Engineer: Which surface of the target does this antibody Fv cover?

Analyst: The target is a PadR family transcriptional regulator from Actinomycetota, possibly just one domain of it. The Fv covers a largely helical face, along with neighbouring strands and loops. None of these binders has been made or assayed, so every structure and outcome is a prediction.

Engineer: Here is the target sequence: MVTPQMLKGVLPIVVLWSLADEDAYGYAILRKLRDAGFGGVGDASVYGTLQRHHDAGFVTSYLGDGGQGPARRYYTLTPSGRLALEHARHDWHALVRAVSAVVPAAEGQIA

And here is the starting Fv: VH: EVQLVQSGAEVKKPGESLRISCKGSGYTFTRFYDEWVRQMPGKGLEWMGDILLHNSRTNYSPSFQGHVTISADKSISTAYLQWSSLKASDTAMYYCARFPSSPSGTEYYWGQGTLVTVSS VL: DIVMTQTPLSLPVTPGEPASISCKSSQSLFNKMFNTDPLTWYLQKPGQSPQLLIYWNSIRASGVPDRFSGSGSGTDFTLKISRVEAEDVGVYYCQNLLNNKRTFGQGTKLEIK

Predicted complex (target, then binder):
Amino acid sequence: MVTPQMLKGVLPIVVLWSLADEDAYGYAILRKLRDAGFGGVGDASVYGTLQRHHDAGFVTSYLGDGGQGPARRYYTLTPSGRLALEHARHDWHALVRAVSAVVPAAEGQIA
Amino acid sequence: EVQLVQSGAEVKKPGESLRISCKGSGYTFTRFYDEWVRQMPGKGLEWMGDILLHNSRTNYSPSFQGHVTISADKSISTAYLQWSSLKASDTAMYYCARFPSSPSGTEYYWGQGTLVTVSS
Amino acid sequence: DIVMTQTPLSLPVTPGEPASISCKSSQSLFNKMFNTDPLTWYLQKPGQSPQLLIYWNSIRASGVPDRFSGSGSGTDFTLKISRVEAEDVGVYYCQNLLNNKRTFGQGTKLEIK
Repeated sequence: MVTPQMLKGVLPIVVLWSLADEDAYGYAILRKLRDAGFGGVGDASVYGTLQRHHDAGFVTSYLGDGGQGPARRYYTLTPSGRLALEHARHDWHALVRAVSAVVPAAEGQIA
Repeated sequence: EVQLVQSGAEVKKPGESLRISCKGSGYTFTRFYDEWVRQMPGKGLEWMGDILLHNSRTNYSPSFQGHVTISADKSISTAYLQWSSLKASDTAMYYCARFPSSPSGTEYYWGQGTLVTVSS
Repeated sequence: DIVMTQTPLSLPVTPGEPASISCKSSQSLFNKMFNTDPLTWYLQKPGQSPQLLIYWNSIRASGVPDRFSGSGSGTDFTLKISRVEAEDVGVYYCQNLLNNKRTFGQGTKLEIK
């Protein structure tokens, strides 16, 4: 499980990438992250990160069709946000390489 | 190959309406922005606005708000730029561009341009 | 809104020599979240559509030769060409992508002298 300290550094990347394939509302993003193993992530962290991405121009939002219920606020990547996906990917892999050079793989490697 | 093909050159008079198009082909695009950029004769590039084809959300430059309409038909991967009443100052080359739409890499495409000439 | 100012507006260069183009923004473009700036560079060759050269200030687009590089941060950005070739002739534009205000610089016309 990813700890809150580990999450702080990667949340901007994983929130941005959670929108790569489709638009999503905030709770759907939260659920996607929790299902991926970020069980410690909370609402405030996800919505705060979305706001920061919005202020940076990487994400925008709109009210979608809520069907029988209230409309949901969907988030989508802007053109600059799409370019930021590649930057985030490169930063992540650079981090993984650096960590792996210091923290050796576990014996018997976990899949 | 991925291509953006714009509609042909237009010669118009002031006050006439016009809609030009930008059609994408090649790779399947599920979500992308289509941007419109104006280049007046002998001048630089000006961002006009964009649309996300998936949900038709638009953004406009303040300079073009209310003067042009950007729209899309996602079923045919086409974006449109439209004037209800052209002015002589609308004489320019108009480009469409689409920013990356694939997680496999940065894919950035420009159309060939549509020359619009507005003269009396 | 963010004003992007390019210098020089005209840049004659001898083939094989370096070239440098400045782009300055009226306010900082720096993004603390990714520790870089959402600034792009384009080349428009004579008679052609613009093409992407650099995005995120320093990342070369696919197919762009490594003689092109971007640097800078905050308000001051530079595009460098280490050795100018004949096919590099055209007009270079910077563009900010901050806050969906995607303004272009005026352009820098690079010419072979």

Numbering runs sequentially along each chain. Binder residues carry VH or VL, and all others belong to the target. The parent sequence is the best design so far, against which each variant is compared. What happens with VH p.Tyr33Ser, VH p.Arg57Asp, VL p.Tyr55Asn and VL p.Leu98Phe?

Analyst: This variant is expected to be a weaker binder, so the parent sequence stays. In the parent, VH Tyr33 lies against Leu77, Thr78 and Pro79, VH Arg57 against Tyr62, and VL Tyr55 against Leu83 and Glu86, while VL Leu98 grazes Ala56. The variant has no reliable modelled placement. Shrinking both tyrosines may remove useful packing, but the mutations cannot be judged separately.

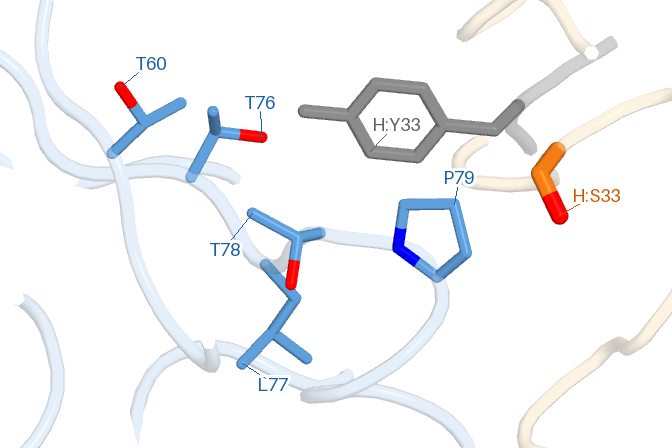
VH p.Tyr33Ser beside target Leu77, Thr78 and Pro79, with the old side chain gray, the new one orange and the target's residues blue. These views use one predicted model apiece and draw its polar contacts as dashes; the text follows the consensus of the predictions, so the two can differ.

Engineer: What about VH p.Arg31Tyr with VH p.Arg57Trp?

Analyst: The pair is predicted to be neutral and is not kept. VH Tyr31 gives up the arginine's salt bridge to Asp23, but lies along Asp21, Glu22 and Asp23 and makes a backbone hydrogen bond to Arg82. VH Trp57 adds Thr76 to the Tyr62 contact. The extra packing may simply offset the lost charge pairing.

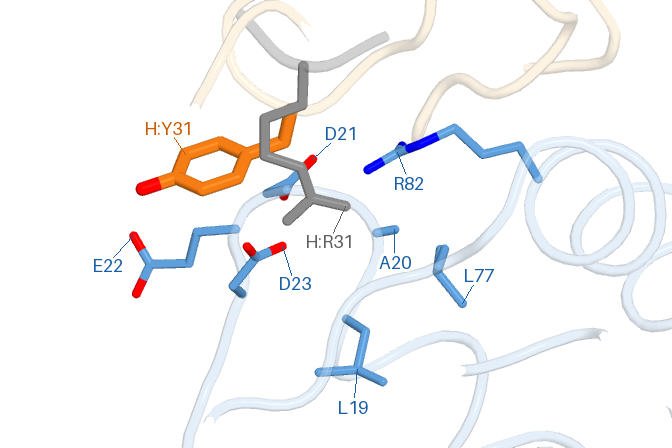
VH p.Arg31Tyr near target Asp21, Glu22, Asp23 and Arg82.

Engineer: And VH p.Ser104Thr with VH p.Gly105Met?

Analyst: These are predicted to be tolerated, without gain, so the parent sequence stands. Before and after, these CDR-H3 positions only brush the area of Glu86 and Arg89, which probably leaves larger side chains little to grip.

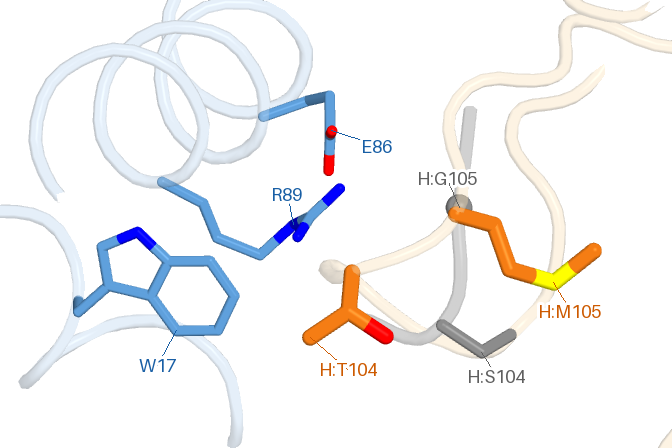
VH p.Ser104Thr and VH p.Gly105Met near target Glu86 and Arg89.

Engineer: How do VL p.Trp56Tyr and VL p.Arg102Tyr fare?

Analyst: The variant is predicted to bind more tightly and becomes the parent sequence. In CDR-L2, VL Tyr56 keeps Leu83, Ala84 and His87, loses Phe58, and hydrogen-bonds to the backbone of Ser80 instead of Leu83. In CDR-L3, VL Tyr102 meets Pro79, as the arginine does. Aromatic rings stack well on proline, which may help, though neither mutation is isolated.

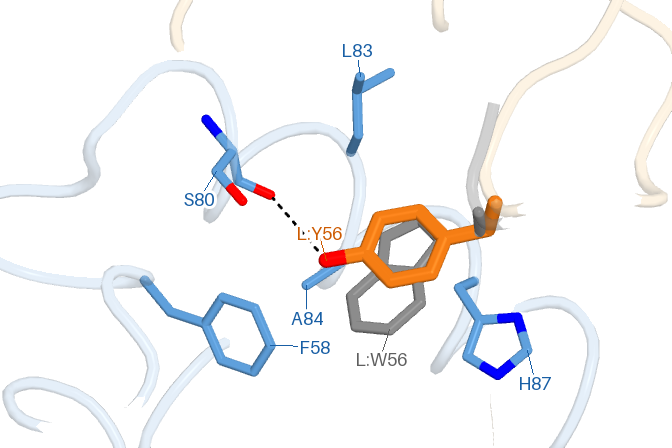
VL p.Trp56Tyr among target Phe58, Ser80, Leu83, Ala84 and His87.

Engineer: What follows from VH p.Tyr33Trp with VL p.Tyr56Trp?

Analyst: That combination is predicted to be deleterious and is dropped. It replaces hydroxyl-bearing rings that hydrogen-bond to the target backbone, VH Tyr33 at Leu77 and VL Tyr56 at Ser80. No dependable binding arrangement emerges, so the contacts cannot show what goes amiss.

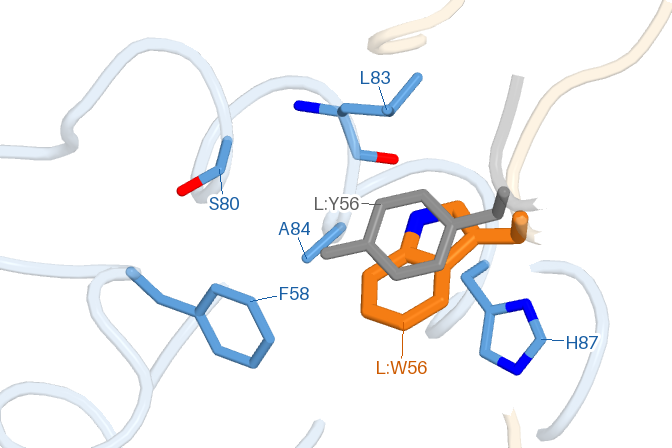
VL p.Tyr56Trp near target Phe58, Ser80, Leu83 and His87.

Engineer: And VL p.Tyr56Trp paired with VL p.Leu97Thr?

Analyst: This one is expected to be a stronger binder, and it takes over as the parent sequence. VL Trp56 reaches Phe58 alongside Ala84 and His87, giving up Leu83 and the Ser80 hydrogen bond. VL Thr97 rests on Ser80, whereas the leucine touches Leu83 and makes a backbone hydrogen bond to Ser80. VL Tyr102 now bonds to the Ser80 backbone, perhaps helped by the smaller threonine. The tryptophan's effect seems to depend on the accompanying changes.

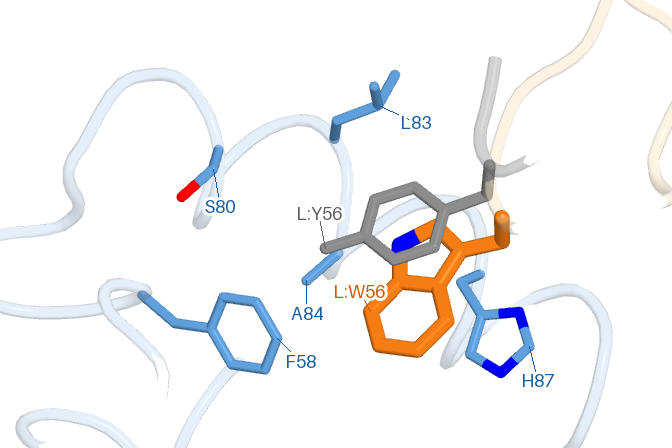
VL p.Tyr56Trp facing target Phe58, Ala84 and His87.

Engineer: What do VH p.Ser102Phe and VL p.Phe34Ala do?

Analyst: They are predicted to be severely damaging, and neither is retained. VL Phe34 in CDR-L1 nestles among Pro12, His53, Phe58, His87 and Ala88, while VH Ser102 only skims Glu86 and Arg89. The variant cannot be placed with confidence. Alanine probably leaves that pocket empty, though the new VH ring could also interfere.

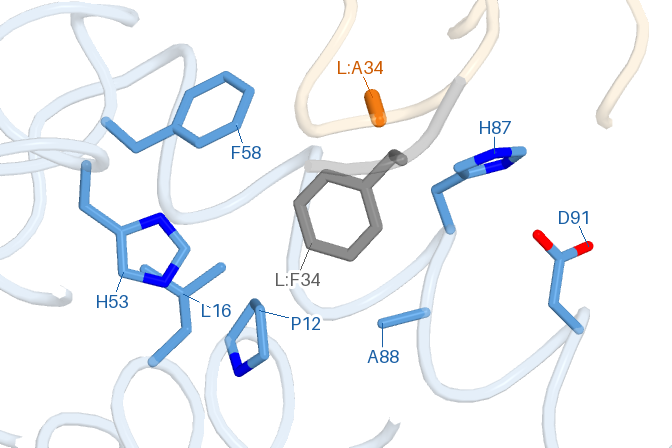
VL p.Phe34Ala among target Pro12, His53, Phe58, His87 and Ala88.

Engineer: How about VH p.Arg57Glu, VH p.Phe99Ile, VH p.Pro103Ser and VL p.Thr36Ser?

Analyst: The set is predicted to be beneficial, giving a new parent sequence. VH Ile99 adds Pro79 to the phenylalanine's contacts with Arg82 and Leu83. VH Ser103 keeps the backbone hydrogen bond to Arg89 and engages Asp21 through both backbone and side chain, offering donors that proline lacks. VH Glu57 only grazes Ser61 and Tyr62, where arginine rests on Tyr62, and VL position 36 remains marginal at His87. The CDR-H3 changes are plausible contributors, but the credit belongs to the group.

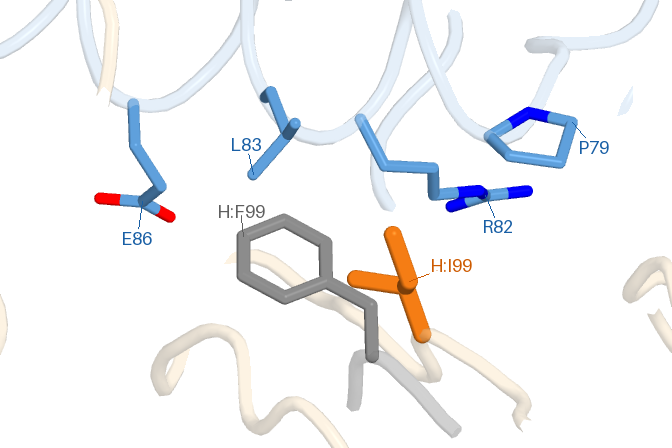
VH p.Phe99Ile against target Pro79, Arg82 and Leu83.

Engineer: What comes of VH p.Glu35Ile, VH p.His54Phe, VL p.Ile59Leu and VL p.Asn99Thr?

Analyst: Predicted binding is about the same, and the parent sequence is unchanged. VH Ile35 still meets Pro79, VH Phe54 still meets Tyr62, and VL Leu59 still meets His87 and His90. VL Thr99 turns a glancing contact into a backbone hydrogen bond with Ala56, while VL Tyr102 loses its bond to Ser80. Those changes may cancel.

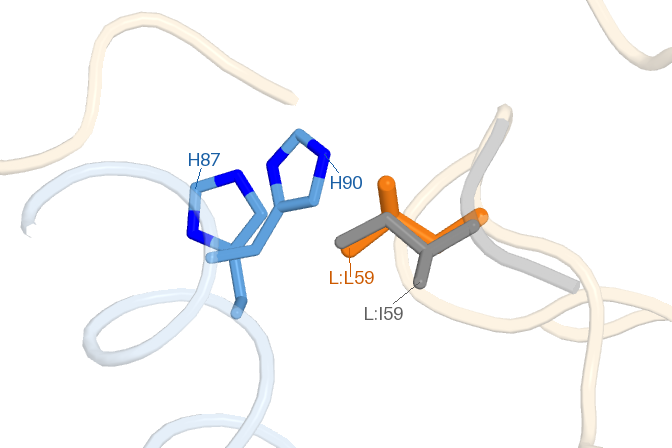
VL p.Ile59Leu beside target His87 and His90.

Engineer: And VH p.Tyr33Trp with VH p.Thr106Ile?

Analyst: The variant is predicted to bind more weakly and is set aside. VH Trp33 keeps Thr78 and Pro79, exchanging a hydrogen bond to Thr60 for packing there and a bond to the Leu77 backbone. VH Ile106 gains Leu83 but cannot hydrogen-bond to Glu86 as threonine does, and VH Ser103 lets go of Asp21. Leaving those carboxylates without these partners may be the cost.

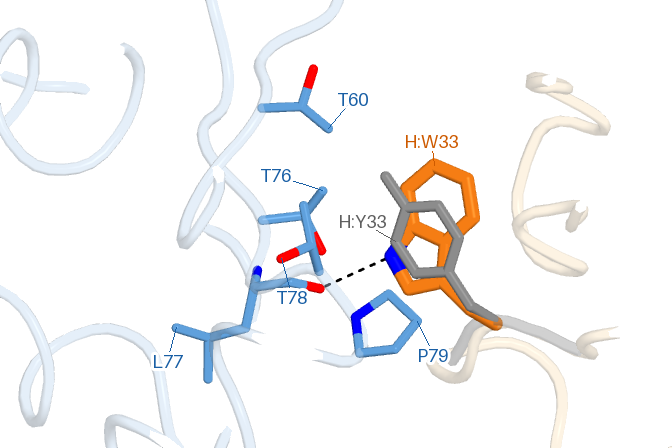
VH p.Tyr33Trp near target Thr60, Leu77, Thr78 and Pro79.

Engineer: What is the result of VH p.Ser101Val with VL p.Phe34Trp?

Analyst: A much weaker binder is expected, so the parent sequence holds. VH Val101 touches Ala20 and Arg82 but loses the serine's hydrogen bond to Arg82. VL Trp34 picks up Ile13 and Ala84 while losing Phe58 and His87, suggesting that the larger ring sits differently in the pocket. Either change could be responsible.

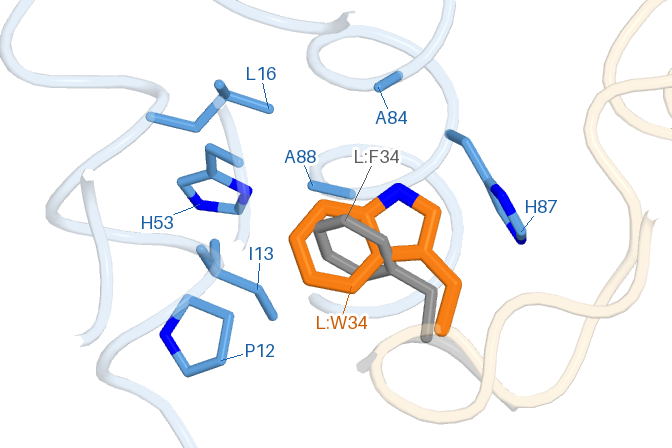
VL p.Phe34Trp among target Pro12, Ile13, Leu16, His53 and Ala84.

Engineer: How do VH p.Ser103Thr, VL p.Asn31His, VL p.Phe34Val and VL p.Ser36Asn compare?

Analyst: They are far inferior by the score and are discarded. VL Val34 retains Phe58 and His87 but no longer reaches Pro12, Leu16, His53 or Ala88. VH Thr103 holds Asp21 and loses Arg89. VL His31 adds Ala56, and VL Asn36 gains a hydrogen bond to His87. These gains at the rim apparently cannot make up for an underfilled pocket.

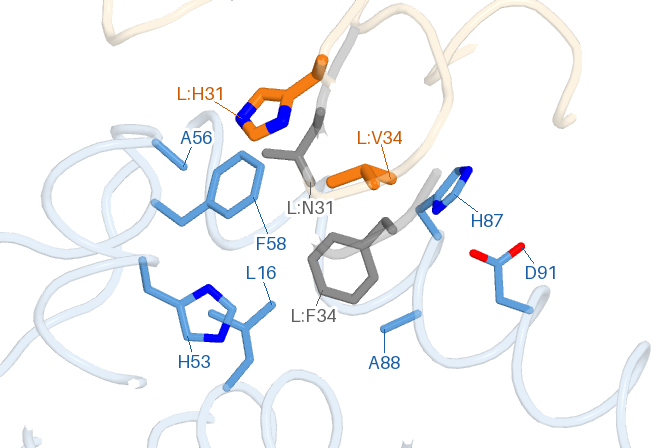
VL p.Phe34Val and VL p.Asn31His near target His53, Ala56, Phe58 and His87.

Engineer: What about VH p.Asp50Asn, VH p.Ile99Val, VH p.Ser103Asn and VL p.Asn99Ser?

Analyst: Together they are predicted to be strongly deleterious, and the parent sequence remains. The shorter VH Val99 loses Pro79, and VH Asn103 has no stable contact in place of the serine's bonds to Asp21 and Arg89. VH position 50 still only brushes Pro79, while VL Ser99 gains a backbone bond to Ala56. VH Arg31 also releases Ala20 and Asp21, so a loosened hold around that loop is a plausible cause.

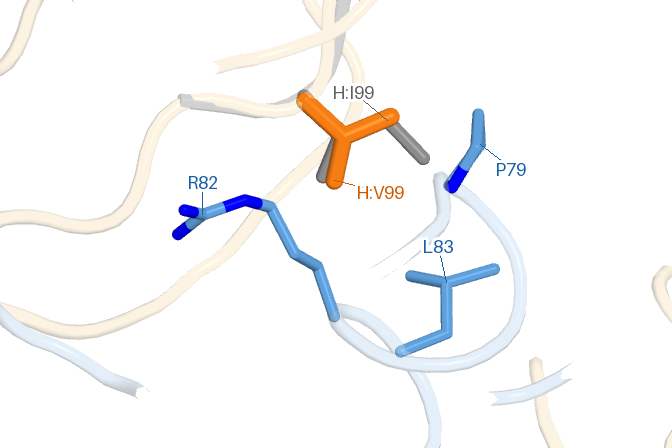
VH p.Ile99Val beside target Pro79, Arg82 and Leu83.

Engineer: And VH p.Leu52Tyr with VH p.Ser101Thr?

Analyst: This pair is predicted to be neutral and is not adopted. In CDR-H2, VH Tyr52 keeps Tyr62 and adds hydrogen bonds to Asp23 and Thr76. VH Thr101 preserves the hydroxyl and its bond to Arg82. However, VH Arg31 loses Asp21 and VH Phe32 loses Arg82, possibly offsetting the gains.

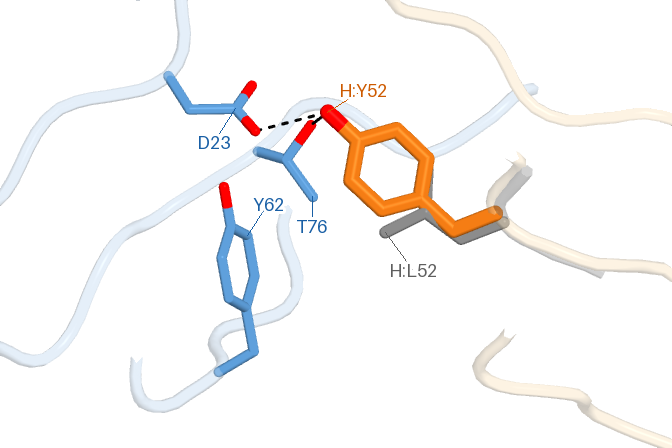
VH p.Leu52Tyr near target Asp23, Tyr62 and Thr76.

Engineer: What if VH p.Leu52Tyr comes with VH p.Tyr33Trp?

Analyst: The combination is predicted to be tolerated, with no advantage over the parent sequence, which stays. VH Tyr52 bonds to Asp23 and Thr76 but leaves Tyr62, and VH Trp33 again trades the Thr60 hydrogen bond for one to the Leu77 backbone. Tryptophan can apparently be accommodated here, hinting that the earlier loss alongside VH p.Thr106Ile owes something to the isoleucine.

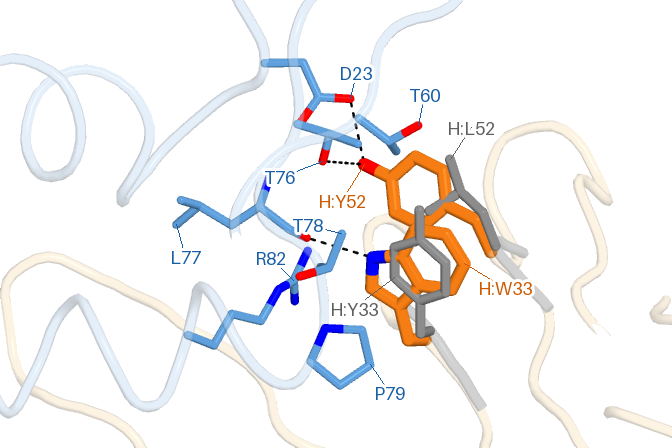
VH p.Tyr33Trp and VH p.Leu52Tyr near target Asp23, Thr60, Thr76 and Pro79.

Engineer: And VH p.Phe32Tyr with VH p.Leu52Tyr?

Analyst: Little change in binding is predicted, so these are not carried forward. VH Tyr32 lies against Arg82 just as phenylalanine does. VH Tyr52 again bonds to Asp23 and Thr76, while VH Arg31 loses Ala20 and Asp21. The new bonds seem to come at a neighbour's expense.

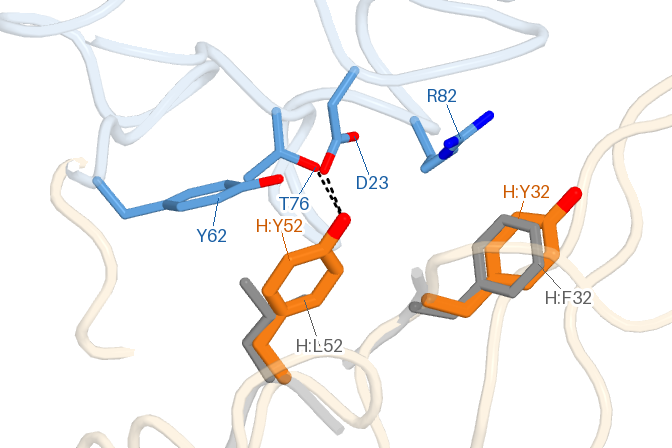
VH p.Phe32Tyr and VH p.Leu52Tyr near target Asp23, Tyr62, Thr76 and Arg82.

Engineer: Which design is best overall?

Analyst: It carries VH p.Arg57Glu, VH p.Phe99Ile, VH p.Pro103Ser, VL p.Thr36Ser, VL p.Leu97Thr and VL p.Arg102Tyr, with VL Trp56 restored. It is predicted to bind far more tightly than the starting Fv, through a confidently modelled interface.

Its sequence is: VH: EVQLVQSGAEVKKPGESLRISCKGSGYTFTRFYDEWVRQMPGKGLEWMGDILLHNSETNYSPSFQGHVTISADKSISTAYLQWSSLKASDTAMYYCARIPSSSSGTEYYWGQGTLVTVSS VL: DIVMTQTPLSLPVTPGEPASISCKSSQSLFNKMFNSDPLTWYLQKPGQSPQLLIYWNSIRASGVPDRFSGSGSGTDFTLKISRVEAEDVGVYYCQNTLNNKYTFGQGTKLEIK

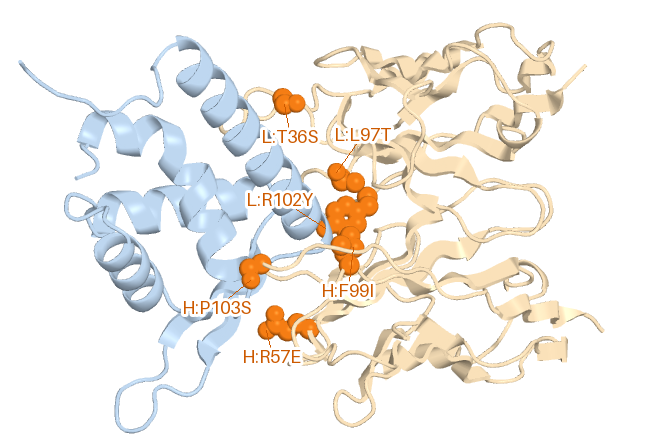
The whole final complex, with the target pale blue, the binder pale orange and side chains that differ from the start as orange spheres.

Engineer: So what does this target want from a binder?

Analyst: The predictions favor phenylalanine at VL position 34, filling the pocket lined by Pro12, Leu16, His53, Phe58, His87 and Ala88, with an aromatic at VL position 56 over Ala84 and His87. Around Pro79 and Ser80, they favor VH Tyr33, VH Ile99 and VL Tyr102, with the small VL Thr97 nearby. The charged residues Arg82, Asp21 and Glu86 appear best matched by small hydroxyl side chains at VH positions 101, 103 and 106, respectively.

They argue against shrinking or enlarging VL Phe34, making VH position 101 or 106 purely hydrophobic, and shortening VH Ile99 while putting asparagine at VH position 103. Extra bulk at VH positions 52, 104 and 105 brings no predicted gain. Because every variant combines mutations, these preferences remain inferences.